# Fitting a helical minibinder to a phosphocarrier protein

A patch of leucine, valine and isoleucine offers a binder little to hydrogen bond with, so recognition depends largely on shape and on shielding nonpolar surface from water. The site on this phosphocarrier protein from Salipaludibacillus posed that problem, with a few polar side chains and backbone groups among its hydrophobic residues. The starting design, an 86-residue minibinder, faced it with two helices.

Target sequence: MKVQKVIQVKDPFSVPAILSFVHLCSQYASDVYMYKGTIAYNPKCVLGAVQVMILLKESDEVTLIAEGSDAEEALGHIEEFFLSSCSPPVLKES

Starting binder sequence: QSIKERIRELLQLLLNMLEEMEEAGEEIDEELGEQYMSVFYKIIDAAKDNGMDDLARRMRRIMRRIGDRDLPLIARRMLRILEQYQ

All structures were predicted, and each effect described here rests on a computed score for the interface rather than on a measurement. Each variant was compared with the parent sequence, meaning the best design up to that point.

## The hydrophobic patch and its surroundings

L13→F placed an aromatic ring in binder helix 1, where leucine had rested against target V15 and L19. The variant scored far below the parent sequence. No reliable binding arrangement emerged, perhaps because the larger, flat ring did not fit the leucine's space.

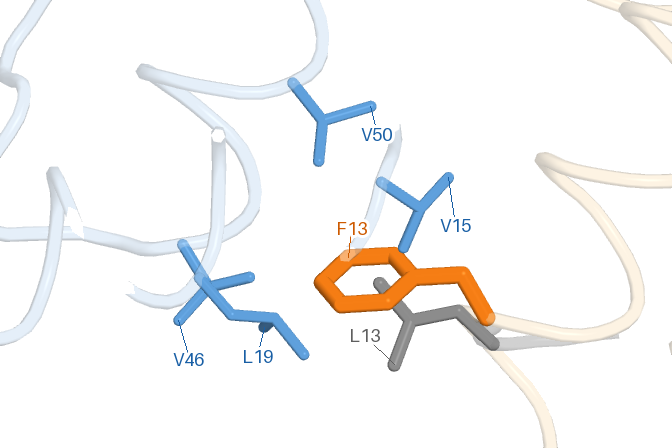
L13→F near target V15, L19, V46 and V50, with the old side chain in gray, the new one in orange and target residues in blue. Only one of the repeated predictions is pictured each time, with dashes for its possible hydrogen bonds; the discussion ignores those that don't recur across predictions.

In helix 2, K42→L replaced a lysine that hydrogen bonded to target Y41 and lay against Q51 and L55. The modelled interface deteriorated. Leucine kept only the Q51 contact, probably because it lacked both lysine's reach and its hydrogen-bonding tip.

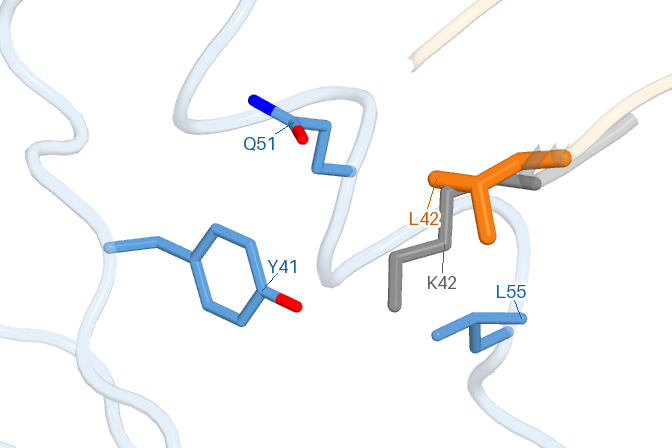
K42→L with target Y41, Q51 and L55.

I28→V shortened a binder loop residue that had no consistent contact with the target. The score stayed about level. Valine made no steady contact either, so the missing carbon apparently mattered little to the interface.

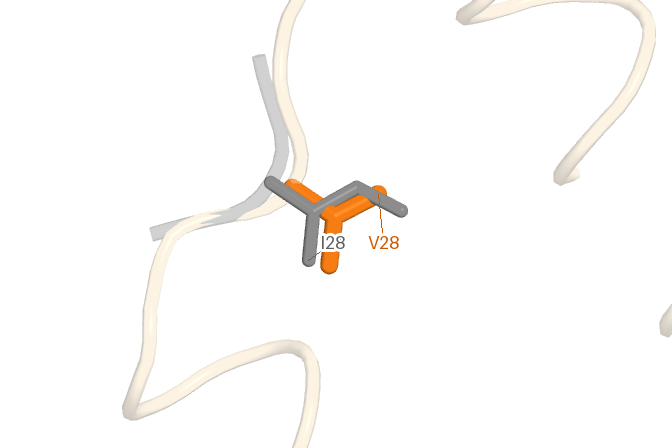
I28→V, with no target residue close enough to be drawn.

Y36→L exchanged the helix 2 tyrosine that packed against target L47 for a smaller, aliphatic residue. This variant fell far below the parent sequence. The binder could no longer be placed with confidence, suggesting that tyrosine supplied something beyond hydrophobicity.

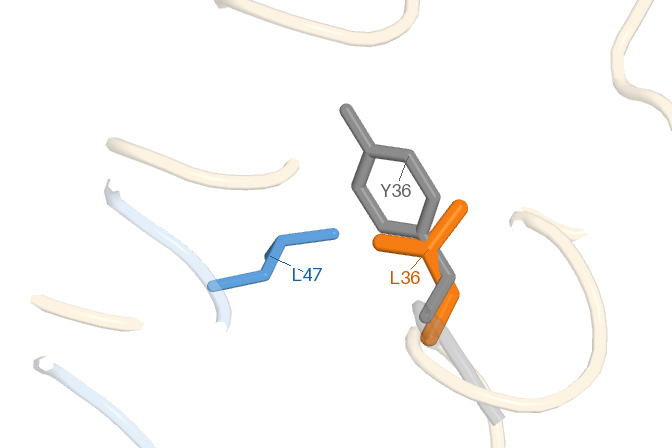
Y36→L with target L47.

E9→Q removed the charge from a helix 1 glutamate lying against target V15. The modelled interface was essentially unchanged. Glutamine, nearly identical in size, kept the contact, which suggested that the charge was dispensable at this side-chain length.

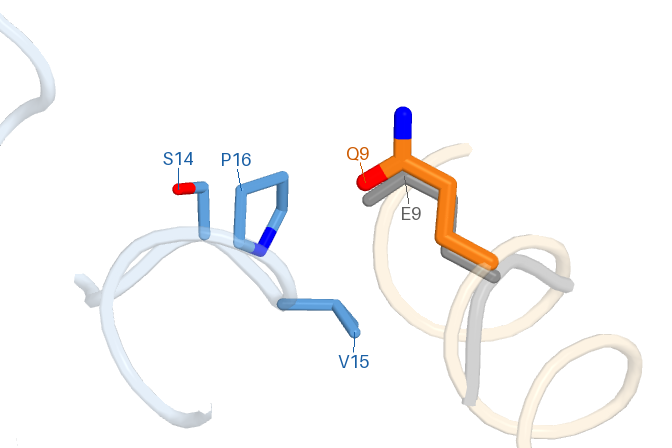
E9→Q with target S14, V15 and P16.

Farther along helix 1, M17→F replaced the methionine that touched target V46 and L47. The score dropped far below that of the parent sequence, and the prediction gave no dependable placement of the binder. Methionine can bend around branched neighbours, and a rigid ring may have been unable to follow that contour.

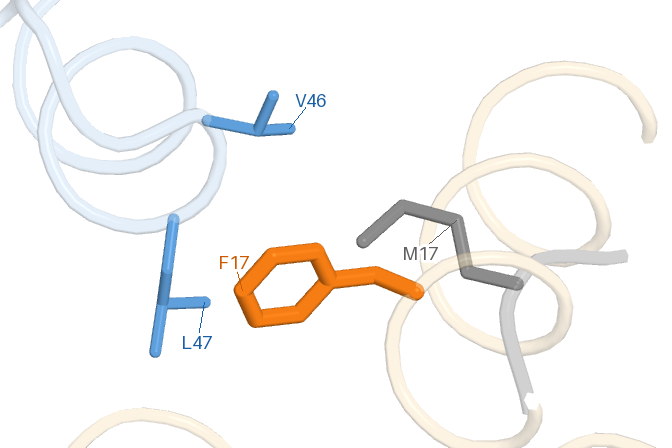
M17→F with target V46 and L47.

## The N-terminal turns of helix 1

Binder R6 packed against target P12 and I54 and hydrogen bonded to the backbone of F13 and I54. With R6→I, the modelled interface deteriorated. Isoleucine merely grazed V15, and the likely cost was the loss of a long side chain able to donate hydrogen bonds to backbone carbonyls.

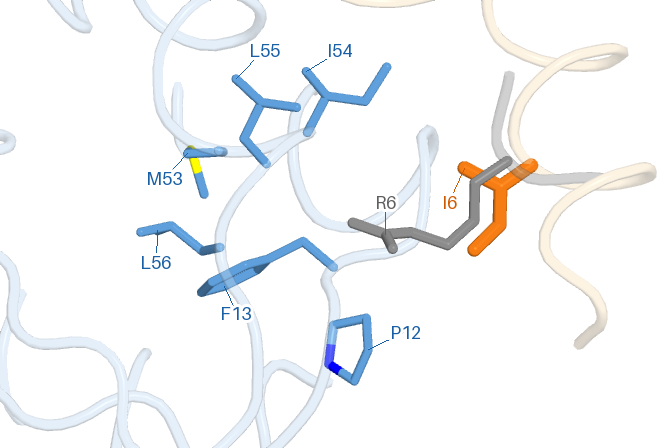
R6→I with target P12, F13 and M53 through L56.

R6→P put proline in place of the same arginine, with its packing and backbone hydrogen bonds. It scored below the parent sequence. Proline had no lasting contact with the target. It can also disturb a helix, although the lost reach and hydrogen bonds could explain both substitutions here.

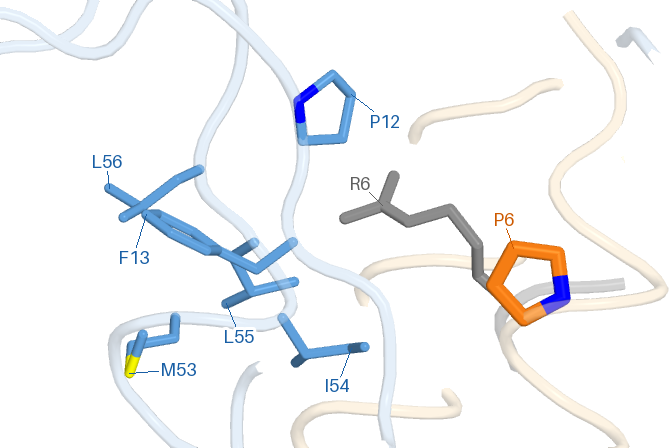
R6→P with target P12, F13 and M53 through L56.

E9→L made the binder residue beside target V15 fully nonpolar. The variant came in below the parent sequence. Leucine still packed on V15, so the contacts did not explain the decline, but matching one hydrophobic residue with another was evidently not enough.

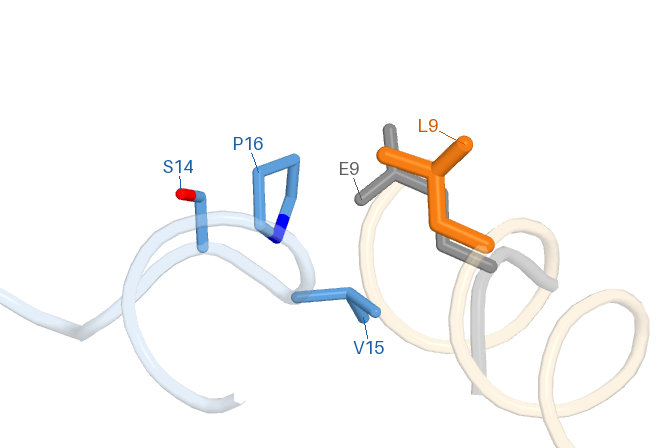
E9→L with target S14, V15 and P16.

E9→R lengthened that same neighbour of V15 and reversed its charge. The modelled interface deteriorated. Arginine only brushed V15, and either its size or its positive charge may have suited the spot poorly.

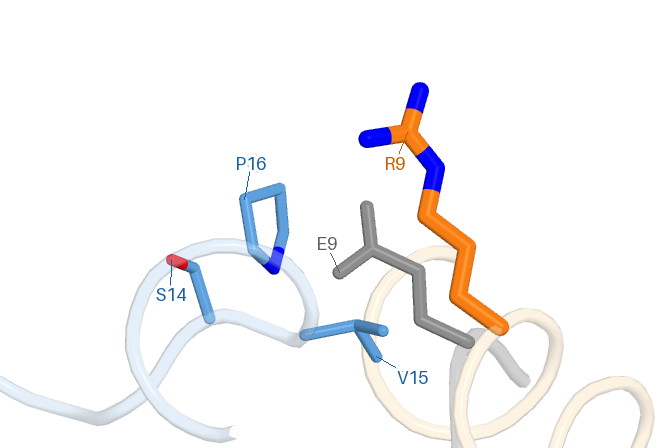
E9→R with target S14, V15 and P16.

## Around target L47 and V15

Y36→V put a small, branched residue where the binder's tyrosine had met target L47. The result was far below the parent sequence. Valine scarcely reached L47, and binder M17 lost its contact with V46, hinting that the tyrosine also helped to position helix 1.

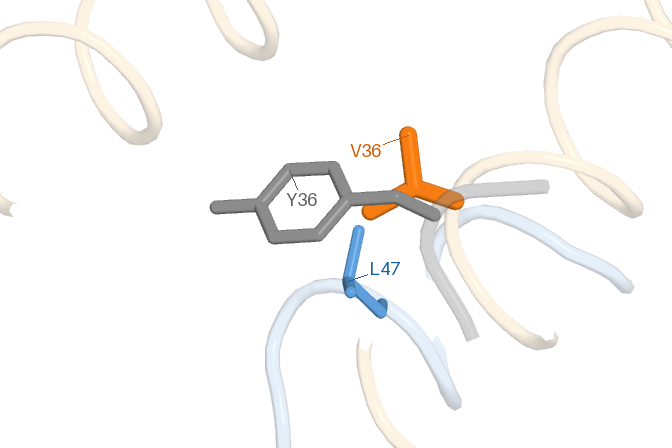
Y36→V with target L47.

E9→D shortened the glutamate on target V15 by one carbon while keeping its charge. The modelled interface improved, and the variant became the parent sequence. Aspartate still packed on V15, so no new contact accounted for the gain. A compact polar residue may simply have fitted better than the longer or nonpolar ones.

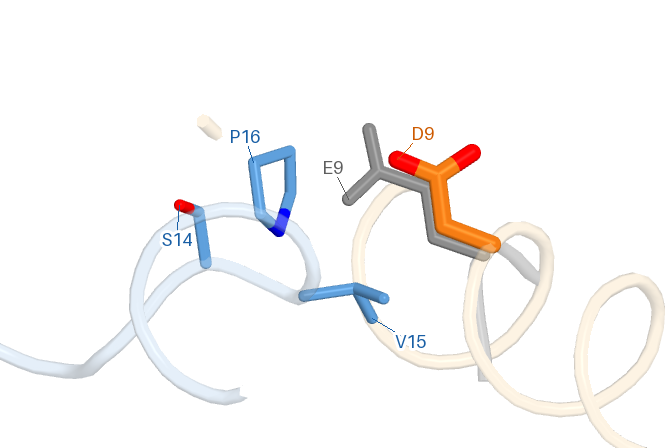
E9→D with target S14, V15 and P16.

In this parent sequence, V39 of helix 2 sat against target L47, V50 and Q51. V39→M scored far below it. Methionine kept L47 and Q51 but lost V50, and neighbouring binder S38 lost its hydrogen bond to Q51. The longer chain plausibly disturbed the close approach of the helix.

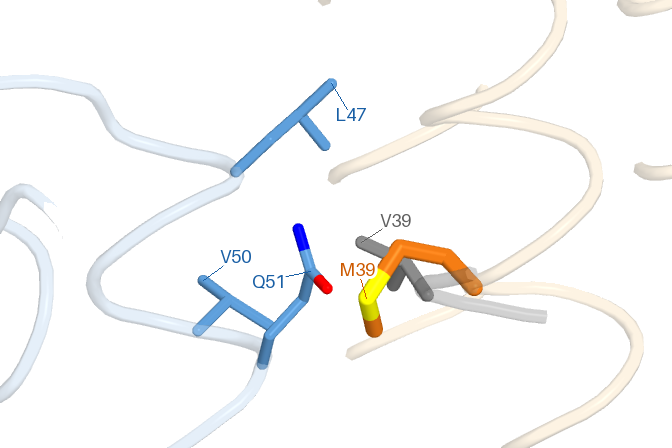
V39→M with target L47, V50 and Q51.

Y36→Q offered target L47 a flexible polar side chain in place of the tyrosine ring. The modelled interface deteriorated sharply. Glutamine still packed on L47, yet binder L13 lost target L19 and binder M17 lost V46. Taken with the leucine and valine results, this suggested that the large ring supported the arrangement of both helices on the target.

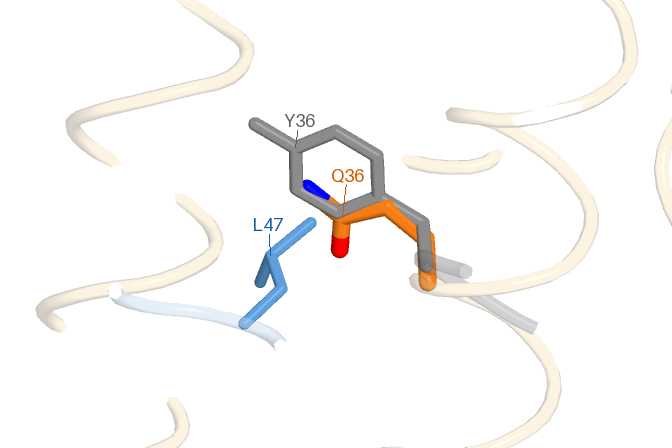
Y36→Q with target L47.

## In and beside the binding face

I7→W enlarged a helix 1 residue that had no steady contact with the target. The variant scored above the parent sequence and replaced it, carrying D9 along. Tryptophan also lacked a steady target contact, but packing appeared elsewhere: binder L10 on target V15, binder L14 on L47, and binder K42 on target Y41. The effect was presumably indirect, perhaps through a change in how the binder's helices sat together.

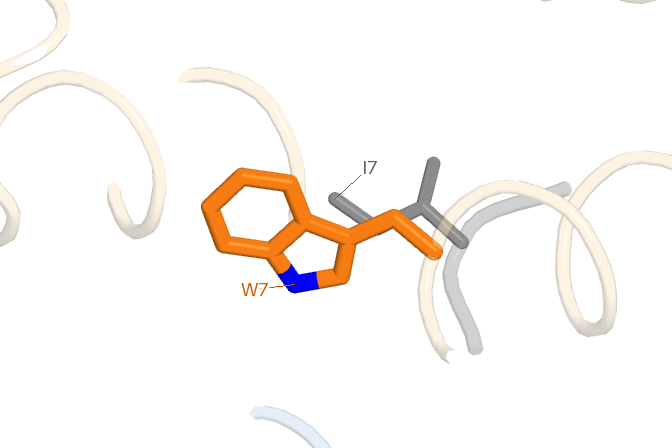
I7→W, with no target residue close enough to be drawn.

L32→Y introduced a ring in helix 2 where leucine only skimmed target L47. The score hardly moved, and the substitution was not kept. Tyrosine touched L47 just as lightly, so its extra bulk seemed to add no useful packing.

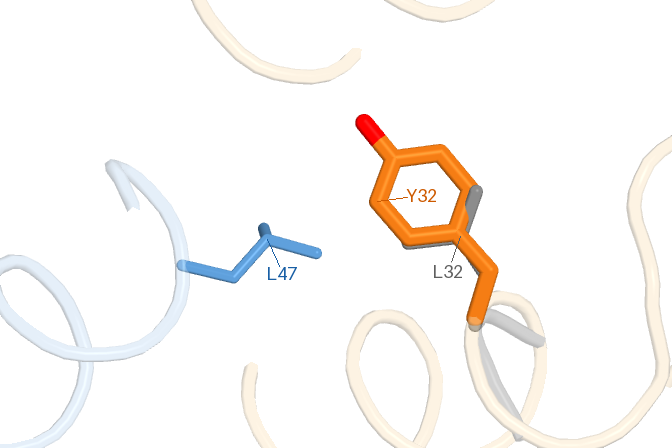
L32→Y with target L47.

D9→E restored the original glutamate where aspartate lay against target V15, now with W7 present. It scored below the parent sequence. Glutamate kept the V15 contact, and binder R6 gained a hydrogen bond to the backbone of target F13, so the contacts did not explain the drop. The preference for aspartate had nevertheless held in a second background.

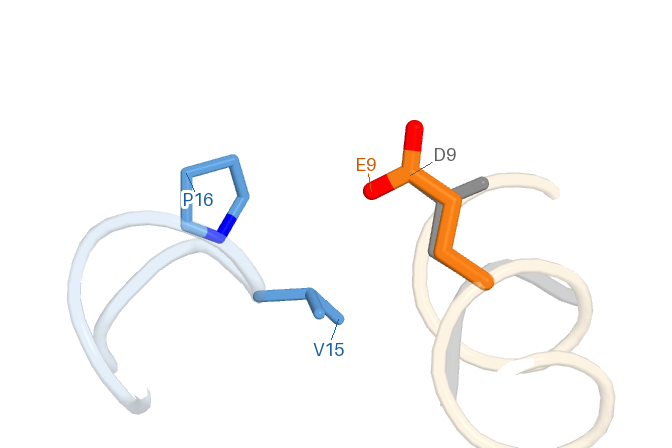
D9→E with target V15 and P16.

L10→Y replaced a helix 1 leucine that packed against target V15, V50 and I54. The modelled interface improved, making this the new parent sequence. Tyrosine kept those contacts, reached I18 and M53, and hydrogen bonded to the backbone of F13. Binder L13 also gained target V46, while D9 lost V15. The ring probably filled the hydrophobic space more completely, with its hydroxyl finding a polar partner in the adjoining loop.

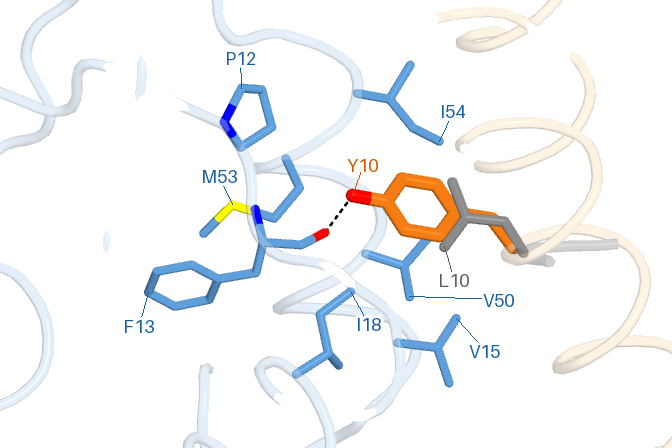
L10→Y with target P12, F13, V15, I18, V50, M53 and I54.

V39→I added a carbon to the binder valine, which now packed on target V50 and Q51. The variant scored about the same as the parent sequence and was not carried forward. Isoleucine touched L47 and I54 as well, without evident benefit. Unlike methionine, it kept valine's branching next to the backbone, which may explain why it was tolerated.

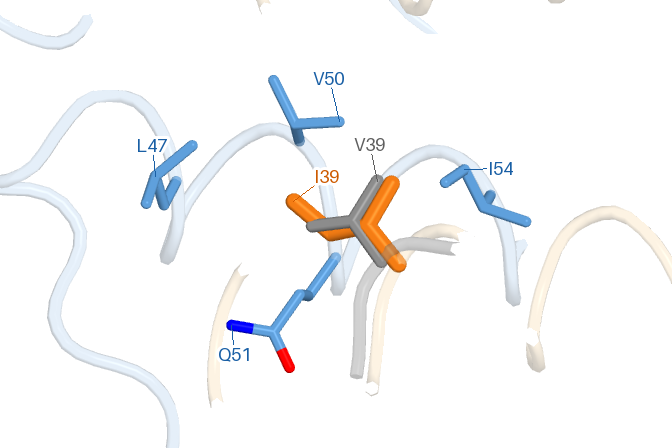
V39→I with target L47, V50, Q51 and I54.

## The complex as a whole

The best design combined I7→W, E9→D and L10→Y. It scored far above the starting design, and its interface was predicted with confidence.

Final binder sequence: QSIKERWRDYLQLLLNMLEEMEEAGEEIDEELGEQYMSVFYKIIDAAKDNGMDDLARRMRRIMRRIGDRDLPLIARRMLRILEQYQ

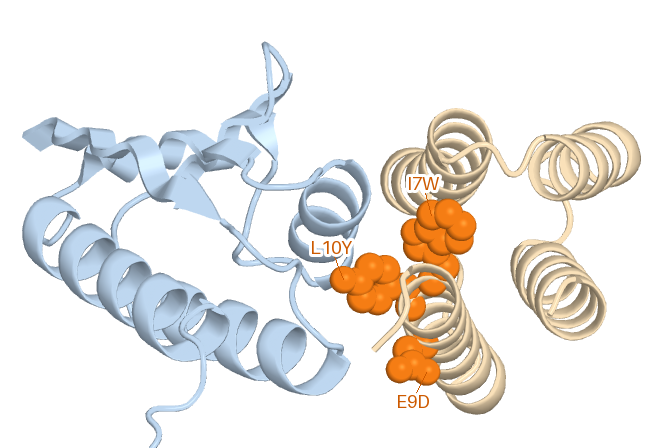
The final complex, with the target in pale blue, the binder in pale orange and the side chains that differ from the start as orange spheres.

## What this target wants from a binder

The predictions favored a hydrophobic face fitted position by position. On binder helix 1, they favored tyrosine at 10, packed among target V15, I18, V50, M53 and I54 and hydrogen bonded to the F13 backbone. Leucine at 13 and methionine at 17 covered target V15, V46 and L47, with binder L14 also meeting L47. On helix 2, they favored tyrosine at 36 against L47 and a compact, branched valine or isoleucine at 39 against V50 and Q51.

Around that core, the predictions favored long, hydrogen-bonding side chains at binder positions 6 and 42, although R6 retained only its packing on target P12 in the final model. Binder K42 lay against target Y41, I54 and L55 and, like S38, hydrogen bonded to Q51. Aspartate at 9 and tryptophan at 7 were also preferred, even though neither ended with a steady target contact.

The models argued against phenylalanine at binder positions 13 and 17, methionine at 39, smaller residues at 36, short nonpolar replacements at 6 and 42, and leucine or arginine at 9. Predicted gains depended on where bulk was placed, and neither greater hydrophobicity nor additional contacts guaranteed a better modelled interface.